Antibody replacements against a WYL domain-containing protein

Target sequence: MKVYMQPIESIVWFTKEGIPHPIRFRIQAEDQTYRVIKVSRIITRQEEKVAGNRMLIFRCQSEINGLLRVFELKYEINTCKWYLYKI

Starting antibody Fv: VH: EVQLQQSGAELVRPGSSVKISCKGSGYTLTIAEMNWVKQRPGQGLEWIGQILPEDGKTNYNGKFKGKATLTADKSSSTAYMQLSSLTSEDSAVYFCASNDEDNLDVLAFWGQGTSVTVSS VL: DIVLTQSPASLTVSLGQRATISCRASESLYENGINYLHWYQQKPGQPPKLLIYRASNLHSGIPARFSGSGSRTDFTLTINPVEADDVATYYCQQGVKAPITFGGGTKLEIK

Structure prediction before any mutation:
Amino acid sequence: MKVYMQPIESIVWFTKEGIPHPIRFRIQAEDQTYRVIKVSRIITRQEEKVAGNRMLIFRCQSEINGLLRVFELKYEINTCKWYLYKI
Amino acid sequence: EVQLQQSGAELVRPGSSVKISCKGSGYTLTIAEMNWVKQRPGQGLEWIGQILPEDGKTNYNGKFKGKATLTADKSSSTAYMQLSSLTSEDSAVYFCASNDEDNLDVLAFWGQGTSVTVSS
Amino acid sequence: DIVLTQSPASLTVSLGQRATISCRASESLYENGINYLHWYQQKPGQPPKLLIYRASNLHSGIPARFSGSGSRTDFTLTINPVEADDVATYYCQQGVKAPITFGGGTKLEIK
Repeated sequence: MKVYMQPIESIVWFTKEGIPHPIRFRIQAEDQTYRVIKVSRIITRQEEKVAGNRMLIFRCQSEINGLLRVFELKYEINTCKWYLYKI
Repeated sequence: EVQLQQSGAELVRPGSSVKISCKGSGYTLTIAEMNWVKQRPGQGLEWIGQILPEDGKTNYNGKFKGKATLTADKSSSTAYMQLSSLTSEDSAVYFCASNDEDNLDVLAFWGQGTSVTVSS
Repeated sequence: DIVLTQSPASLTVSLGQRATISCRASESLYENGINYLHWYQQKPGQPPKLLIYRASNLHSGIPARFSGSGSRTDFTLTINPVEADDVATYYCQQGVKAPITFGGGTKLEIK
């Protein structure tokens, strides 16, 4: 099965303890316009390590285009890059 | 394998209410969205709405607001749809459908359907 | 609401030939690099069965003779070659925005 995974620009609040809380992100459409998606709720957090690459996984909920959407954001700890995953 | 088992056929009178169940097995329904779809005899498919069982949040097709009420019991992995003030227009087969764990916009798993017949 | 218009409404083909079913959307279904268009098969007395998701991806367990193509507003389901088991009604469905909507269906028969 093909799994969606795209790099994103994001706004994230980090606590003073270094714990990230994704707030909103944006994706670029083919016509070069941006769409902003606010993270309404973080349902779960977990860490995975694949081939030595540490990732934090946030299962999130938002209303997108009038639909309740559950999706996942991934944070690659070593590069500080954020990805939209499983949408 | 994910399976969705719906409650049995209903024969009901106009003006009454009916509640249909959809019980899931095979993966955690608490993290999936449950959708409900209506199909009248010989006709196409209409989306009624969706519920996220994790927190009970719902979203309805405006056509079905006031007609359908969606609830869920995540401890039993069961979703419910109540139809109120029944008329002959509500006679149809009603399906529950759940999304794939990896492709969350896709209705991959469907219940067998529940026939509701509204008869005077 | 996004209207999905399927054509033809009915299609009769010989075994072994190619069947082509069109779905046209009143608005683009493309977002996030994804076309939110899915294809279903429904036989009488049964629920819909997923065939193709996100325009062109074959669902697990579906024969490779089913394929999907298209983007944005114009999509095609192709069955090649058609077998006897393919007698059914086929629906497209958009999942890009509420309310979720389906095409009117295309009934496939074998002559």

The site on this WYL domain-containing protein centres on the target's Asn65 to Val70, a stretch that offers both hydrophobic side chains and backbone hydrogen-bonding groups. Around it lie the basic Arg35, Arg41, Arg59 and Lys86, and both ends of the target chain. Antibody residues carry H: (heavy) or L: (light) and are numbered sequentially along each chain; residues without a prefix belong to the target. All structures and outcomes here are computer predictions, not measurements. Each variant is compared with the working design, the best one so far.

1. Q: What happens with H:p.Asn103Gln and L:p.Lys97Val? A: The modelled interface holds steady, and the starting antibody remains the working design. H:103 in CDR-H3 only grazes the target's N-terminus in either form. In CDR-L3, valine rests against Asn65 as lysine does, suggesting that this contact needs no charge.

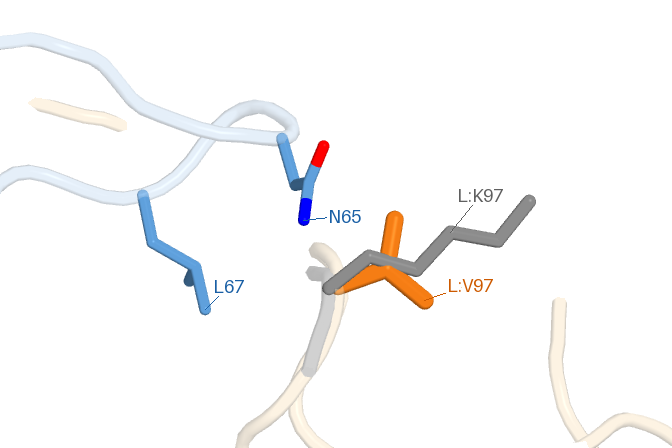
L:p.Lys97Val is shown near Asn65 and Leu67, with the old side chain gray, the new one orange and target residues blue. These views use one predicted model apiece and draw its polar contacts as dashes; the text follows the consensus of the predictions, so the two can differ.

2. Q: How does H:p.Ile31Thr fare together with H:p.Glu54Asp? A: The modelled interface improves, and both replacements are kept. In CDR-H1, isoleucine merely leans on Arg59, whereas threonine hydrogen-bonds to it and touches Ile43. In CDR-H2, the shorter acid retains the Ile43 contact and adds a salt bridge to Arg41. Both plausibly suit this basic patch, though their contributions cannot be separated.

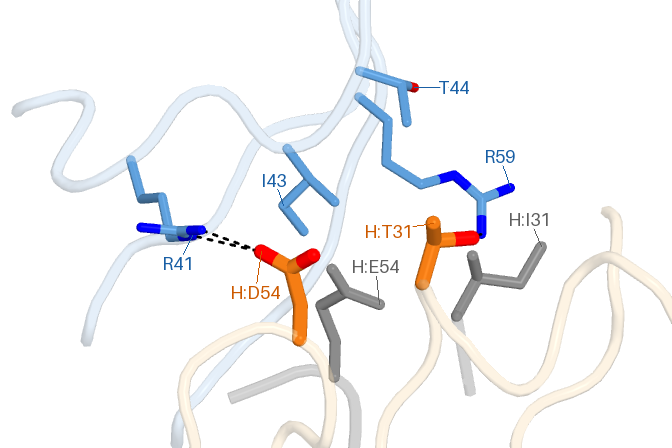
H:p.Ile31Thr and H:p.Glu54Asp appear with Arg41, Ile43 and Arg59.

3. Q: What is the effect of H:p.Glu101Gln? A: It leaves the modelled interface about level and is not adopted. Both side chains sit at the fringe of Arg59 and Lys86, so removing this CDR-H3 charge apparently costs little.

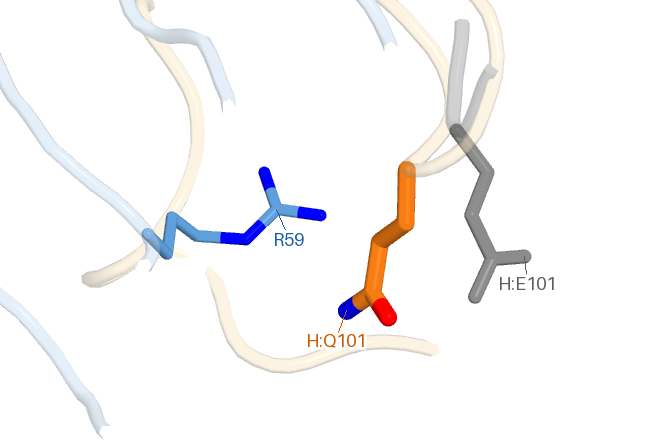
H:p.Glu101Gln is shown beside Arg59.

4. Q: What follows from H:p.Gln50Phe with L:p.Tyr36Phe? A: The modelled interface deteriorates, and the pair is dropped. H:Gln50 hydrogen-bonds to the Leu68 backbone and L:Tyr36 to Arg69, bonds that phenylalanine side chains cannot make. The variant has no reliably placed complex, so its new contacts are unknown.

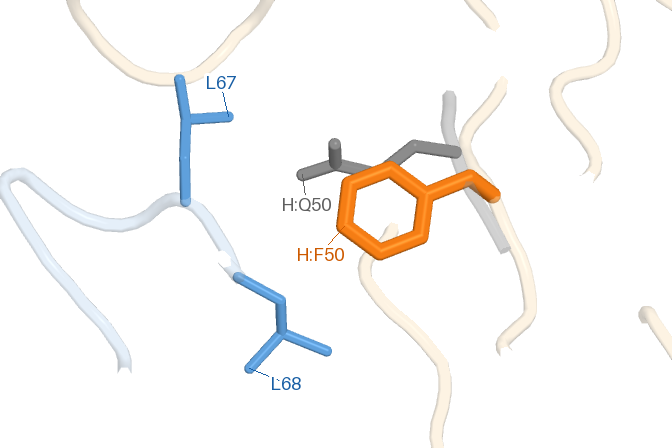
H:p.Gln50Phe is drawn with Leu67 and Leu68.

5. Q: And if L:p.Tyr36Phe accompanies H:p.Glu33Arg? A: There is little change in the modelled interface, and the working design stands. H:Glu33 lies against Leu68, Arg69 and Val70 and bonds to the Arg69 backbone; arginine engages Leu68 and its backbone instead. L:Phe36 touches Arg69 without tyrosine's hydrogen bond. Its tolerance here casts suspicion on H:Phe50 in the previous variant, without proving the case.

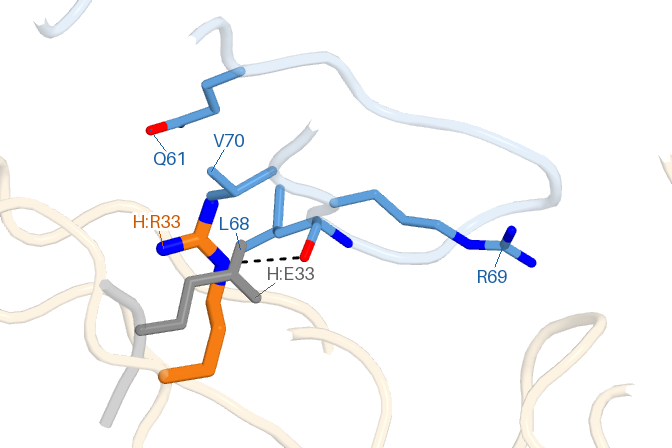
H:p.Glu33Arg appears with Leu68, Arg69 and Val70.

6. Q: How do H:p.Glu101Asp and L:p.Arg54Ile perform? A: Together they make the modelled interface deteriorate, and neither is kept. No dependable binding arrangement emerges. H:Glu101 is peripheral, while L:Arg54 in CDR-L2 hydrogen-bonds to the backbone of the terminal Ile87. An isoleucine side chain cannot do that, making it the likelier cause.

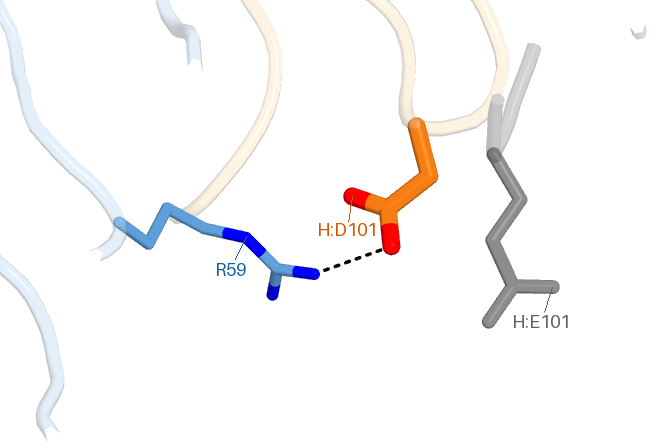
H:p.Glu101Asp is shown near Arg59.

7. Q: What comes of H:p.Asp55Ala plus L:p.Asn32Ser? A: The modelled interface is much the same, so the working design stays. Alanine gives up a salt bridge to Arg41, but neighbouring H:Asp54 adds contact with that arginine and may compensate. In CDR-L1, serine keeps the backbone hydrogen bond to Tyr4 while losing asparagine's side-chain bond and its Ile27 contact.

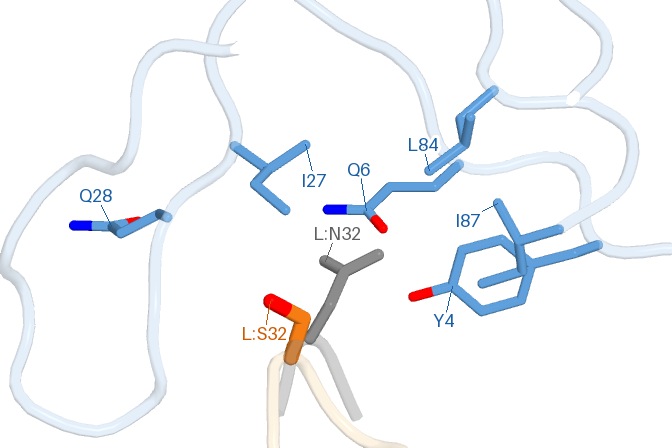
L:p.Asn32Ser is drawn with Tyr4, Ile27 and nearby target residues.

8. Q: What does H:p.Glu33Leu do? A: This replacement improves the modelled interface and joins the working design. Leucine keeps the contacts with Leu68, Arg69 and Val70, giving up the hydrogen bond to the Arg69 backbone. A nonpolar side chain probably fits between leucine and valine better than either charged residue tried here.

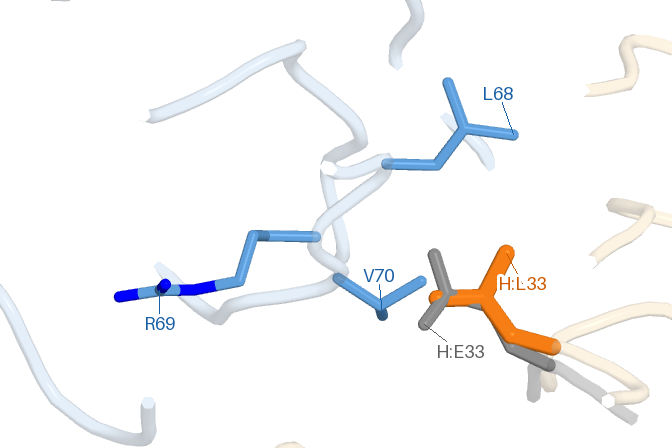
H:p.Glu33Leu is shown against Leu68, Arg69 and Val70.

9. Q: Next door, what about H:p.Ala32Asn? A: The modelled interface improves, and the asparagine is carried forward. Alanine has no consistent target contact, and asparagine just reaches Arg59. A polar amide may suit that neighbour, but so faint a contact does not really explain the gain.

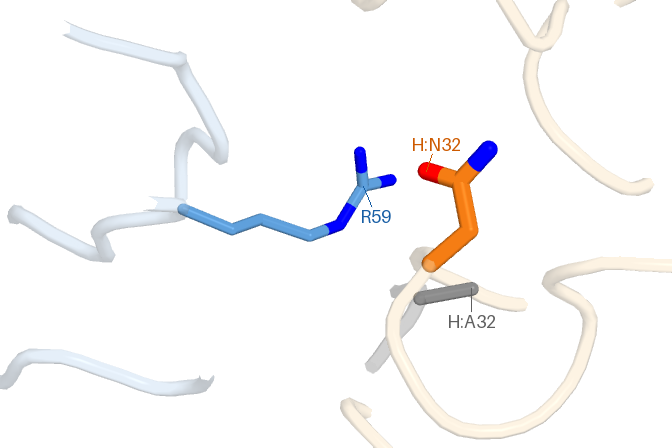
H:p.Ala32Asn appears beside Arg59.

10. Q: What results from H:p.Lys57His with L:p.Gly95Arg? A: The modelled interface deteriorates sharply, and both are discarded. Histidine preserves lysine's contact with Leu68. In CDR-L3, where glycine only skims Leu67 and Arg69, arginine presses against both and brings its positive charge close to Arg69. H:Leu104 also loses hold of Ile87. Repulsion and crowding are plausible causes, although neither replacement is tested alone.

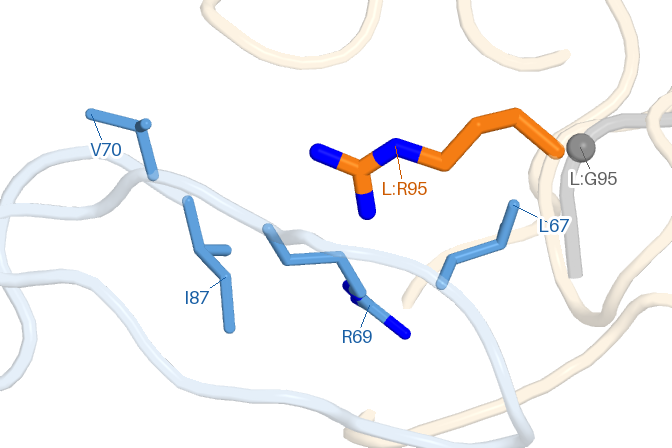
L:p.Gly95Arg is drawn with Leu67, Arg69 and Ile87.

11. Q: How does L:p.Arg54Gly fare? A: A large deterioration of the modelled interface rules it out. Glycine loses arginine's hydrogen bond to the Ile87 backbone and makes no lasting contact, and H:Leu104 also lets go of Ile87. The arginine seems to secure the target's C-terminus, consistent with variant 6.

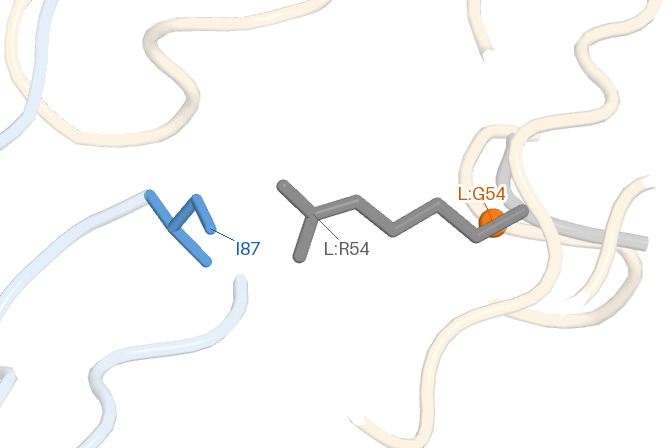
L:p.Arg54Gly is shown with Ile87.

12. Q: What happens with H:p.Asp102Gly? A: The modelled interface deteriorates severely, so aspartate stays. Its salt bridge to Lys86 disappears, leaving glycine only glancing contact with Lys86 and Ile87, while H:Leu104 loses Phe71 and Lys86. The charge pair probably anchors CDR-H3, and glycine may also loosen the loop.

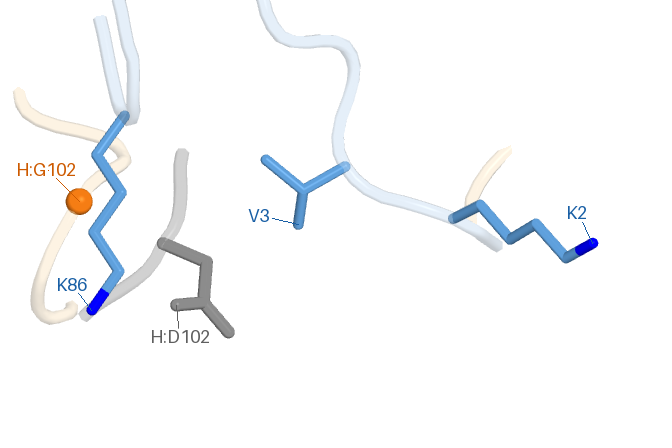
H:p.Asp102Gly appears with Lys2, Val3 and Lys86.

13. Q: What is the outcome of H:p.Leu52Tyr and L:p.Ile34His? A: The pair makes the modelled interface deteriorate steeply and is set aside. Tyrosine keeps leucine's Gln61 contact but trades Ile43 for a hydrogen bond to Arg41. Histidine exchanges nonpolar contact with Ile87 for a bond to its backbone. Meanwhile, H:Thr31 loses its bonds to Arg59 and H:Leu33 leaves Val70. The rings may disturb the fit, but the blame cannot be divided.

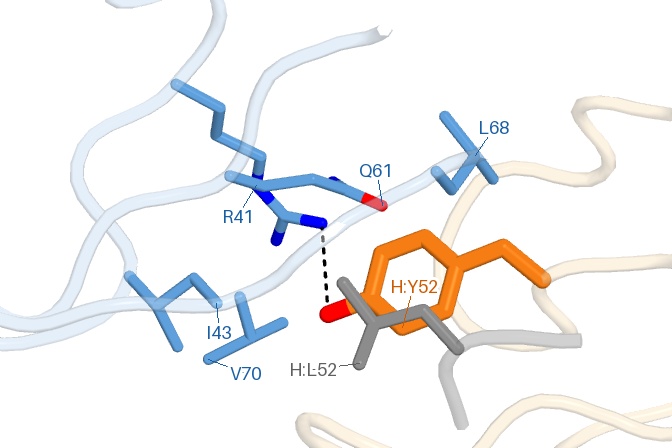
H:p.Leu52Tyr is drawn with Arg41, Ile43 and Gln61.

14. Q: What does L:p.Lys97Ser do? A: The modelled interface is essentially unchanged, and lysine remains. Serine meets Asn65 just as lysine and valine do, so side-chain identity seems to matter little here.

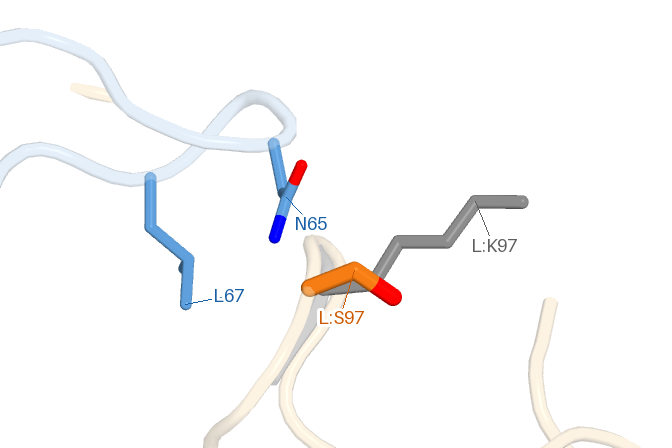
L:p.Lys97Ser is shown near Asn65 and Leu67.

15. Q: How does H:p.Leu104Pro combine with L:p.Gly95Thr? A: The modelled interface improves, and both enter the working design. Proline retains Val70, Lys86 and Ile87, though leucine's Phe71 contact and backbone bond with Ile87 go. L:Thr95 makes a backbone hydrogen bond to Arg69, without the charge and bulk of the arginine tried earlier. H:Asn32 now bonds to Arg59 in place of the H:Thr31 side chain. Proline may stiffen CDR-H3 usefully, but either replacement could account for the gain.

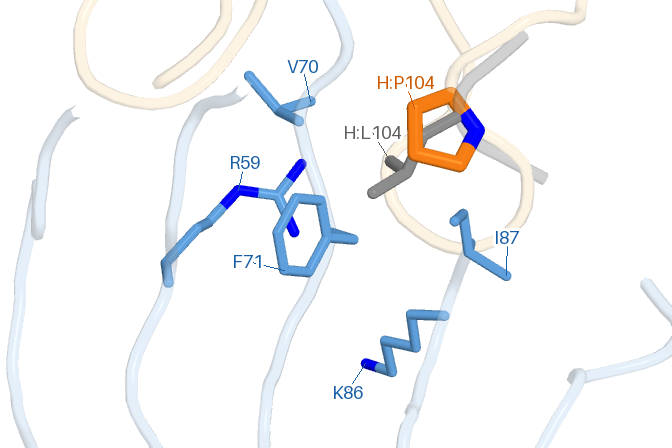
H:p.Leu104Pro appears with Val70, Phe71, Lys86 and Ile87.

16. Q: What follows from L:p.Asn32Phe? A: The modelled interface deteriorates, and asparagine is retained. Phenylalanine keeps Ile27 and reaches Ile37, Ile64, Leu84 and Ile87, but the hydrogen bond to Tyr4 goes, as do the backbone bonds from L:Thr95 and L:Val96 to Arg69. Since the small serine was tolerated, the ring's bulk may be displacing the light chain.

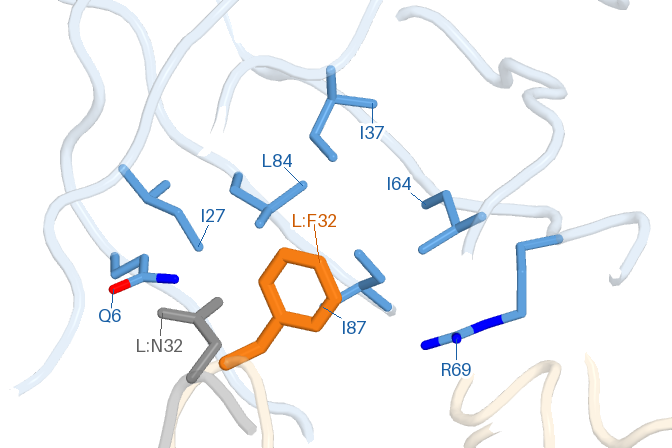
L:p.Asn32Phe is shown among Ile27, Ile37, Ile64, Leu84 and Ile87.

17. Q: What is the effect of L:p.Glu31Asp? A: It makes no appreciable difference to the modelled interface and is not kept. Aspartate reproduces both the salt bridge to Arg35 and the hydrogen bond to Asn65, so either length of acid appears to serve in CDR-L1.

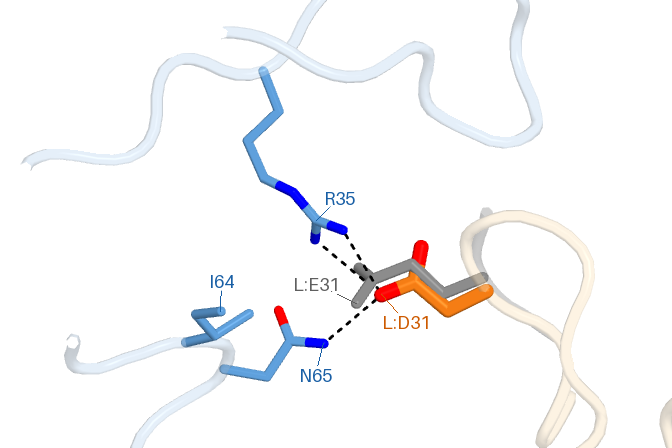
L:p.Glu31Asp is drawn with Arg35 and Asn65.

18. Q: What comes of H:p.Asn59Ser with L:p.Ala98Pro? A: The modelled interface deteriorates, and the working design stands. Serine preserves asparagine's bond to the Gly66 backbone and its Leu68 contact. Proline lies against Asn65, Gly66 and Leu67 but loses alanine's backbone-to-backbone bond with Asn65, and the L:Val96 bond to Asn65 goes too. Proline's missing backbone NH is a likely, though not isolated, cause.

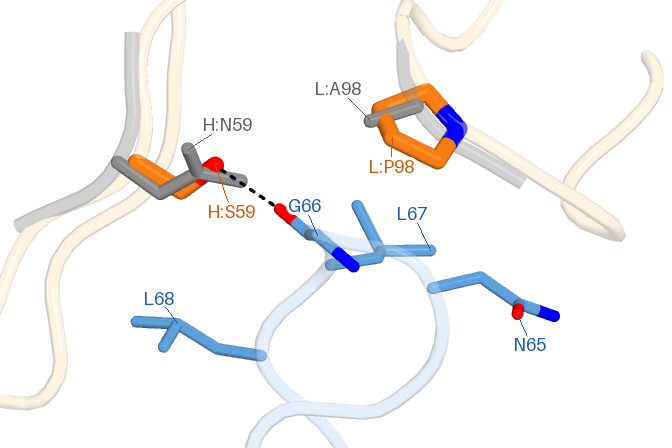
L:p.Ala98Pro and H:p.Asn59Ser appear with Asn65, Gly66, Leu67 and Leu68.

The best design overall is variant 15, carrying H:p.Ile31Thr, H:p.Ala32Asn, H:p.Glu33Leu, H:p.Glu54Asp, H:p.Leu104Pro and L:p.Gly95Thr. Its interface is confidently modelled and predicted to be far better than the starting one.

Final antibody Fv: VH: EVQLQQSGAELVRPGSSVKISCKGSGYTLTTNLMNWVKQRPGQGLEWIGQILPDDGKTNYNGKFKGKATLTADKSSSTAYMQLSSLTSEDSAVYFCASNDEDNPDVLAFWGQGTSVTVSS VL: DIVLTQSPASLTVSLGQRATISCRASESLYENGINYLHWYQQKPGQPPKLLIYRASNLHSGIPARFSGSGSRTDFTLTINPVEADDVATYYCQQTVKAPITFGGGTKLEIK

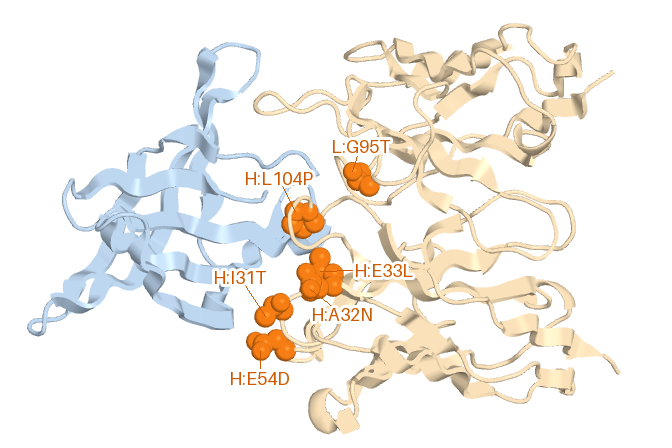
The whole final complex shows the target in pale blue and the binder in pale orange, with side chains that differ from the start as orange spheres.

For this target, the predictions favor nonpolar cover over Leu67, Leu68 and Val70, supplied by H:Leu33, H:Pro104, H:Trp47 and L:Ile100. They also favor hydrogen bonds along that same stretch, from H:Gln50, H:59 and the CDR-L3 backbone. The clearest single requirements are H:Asp102 opposite Lys86 and L:Arg54 at the Ile87 backbone. Acids at H:54 and L:31 complement Arg41 and Arg35, and small polar residues at H:31 and H:32 suit Arg59. L:97 is permissive, and H:101 can do without its charge.

The predictions argue against glycine at H:102 or L:54 and a bulky ring at L:32. With less certainty, because these come from paired replacements, they also disfavor positive charge at L:95, proline at L:98, and rings at H:50, H:52 or L:34.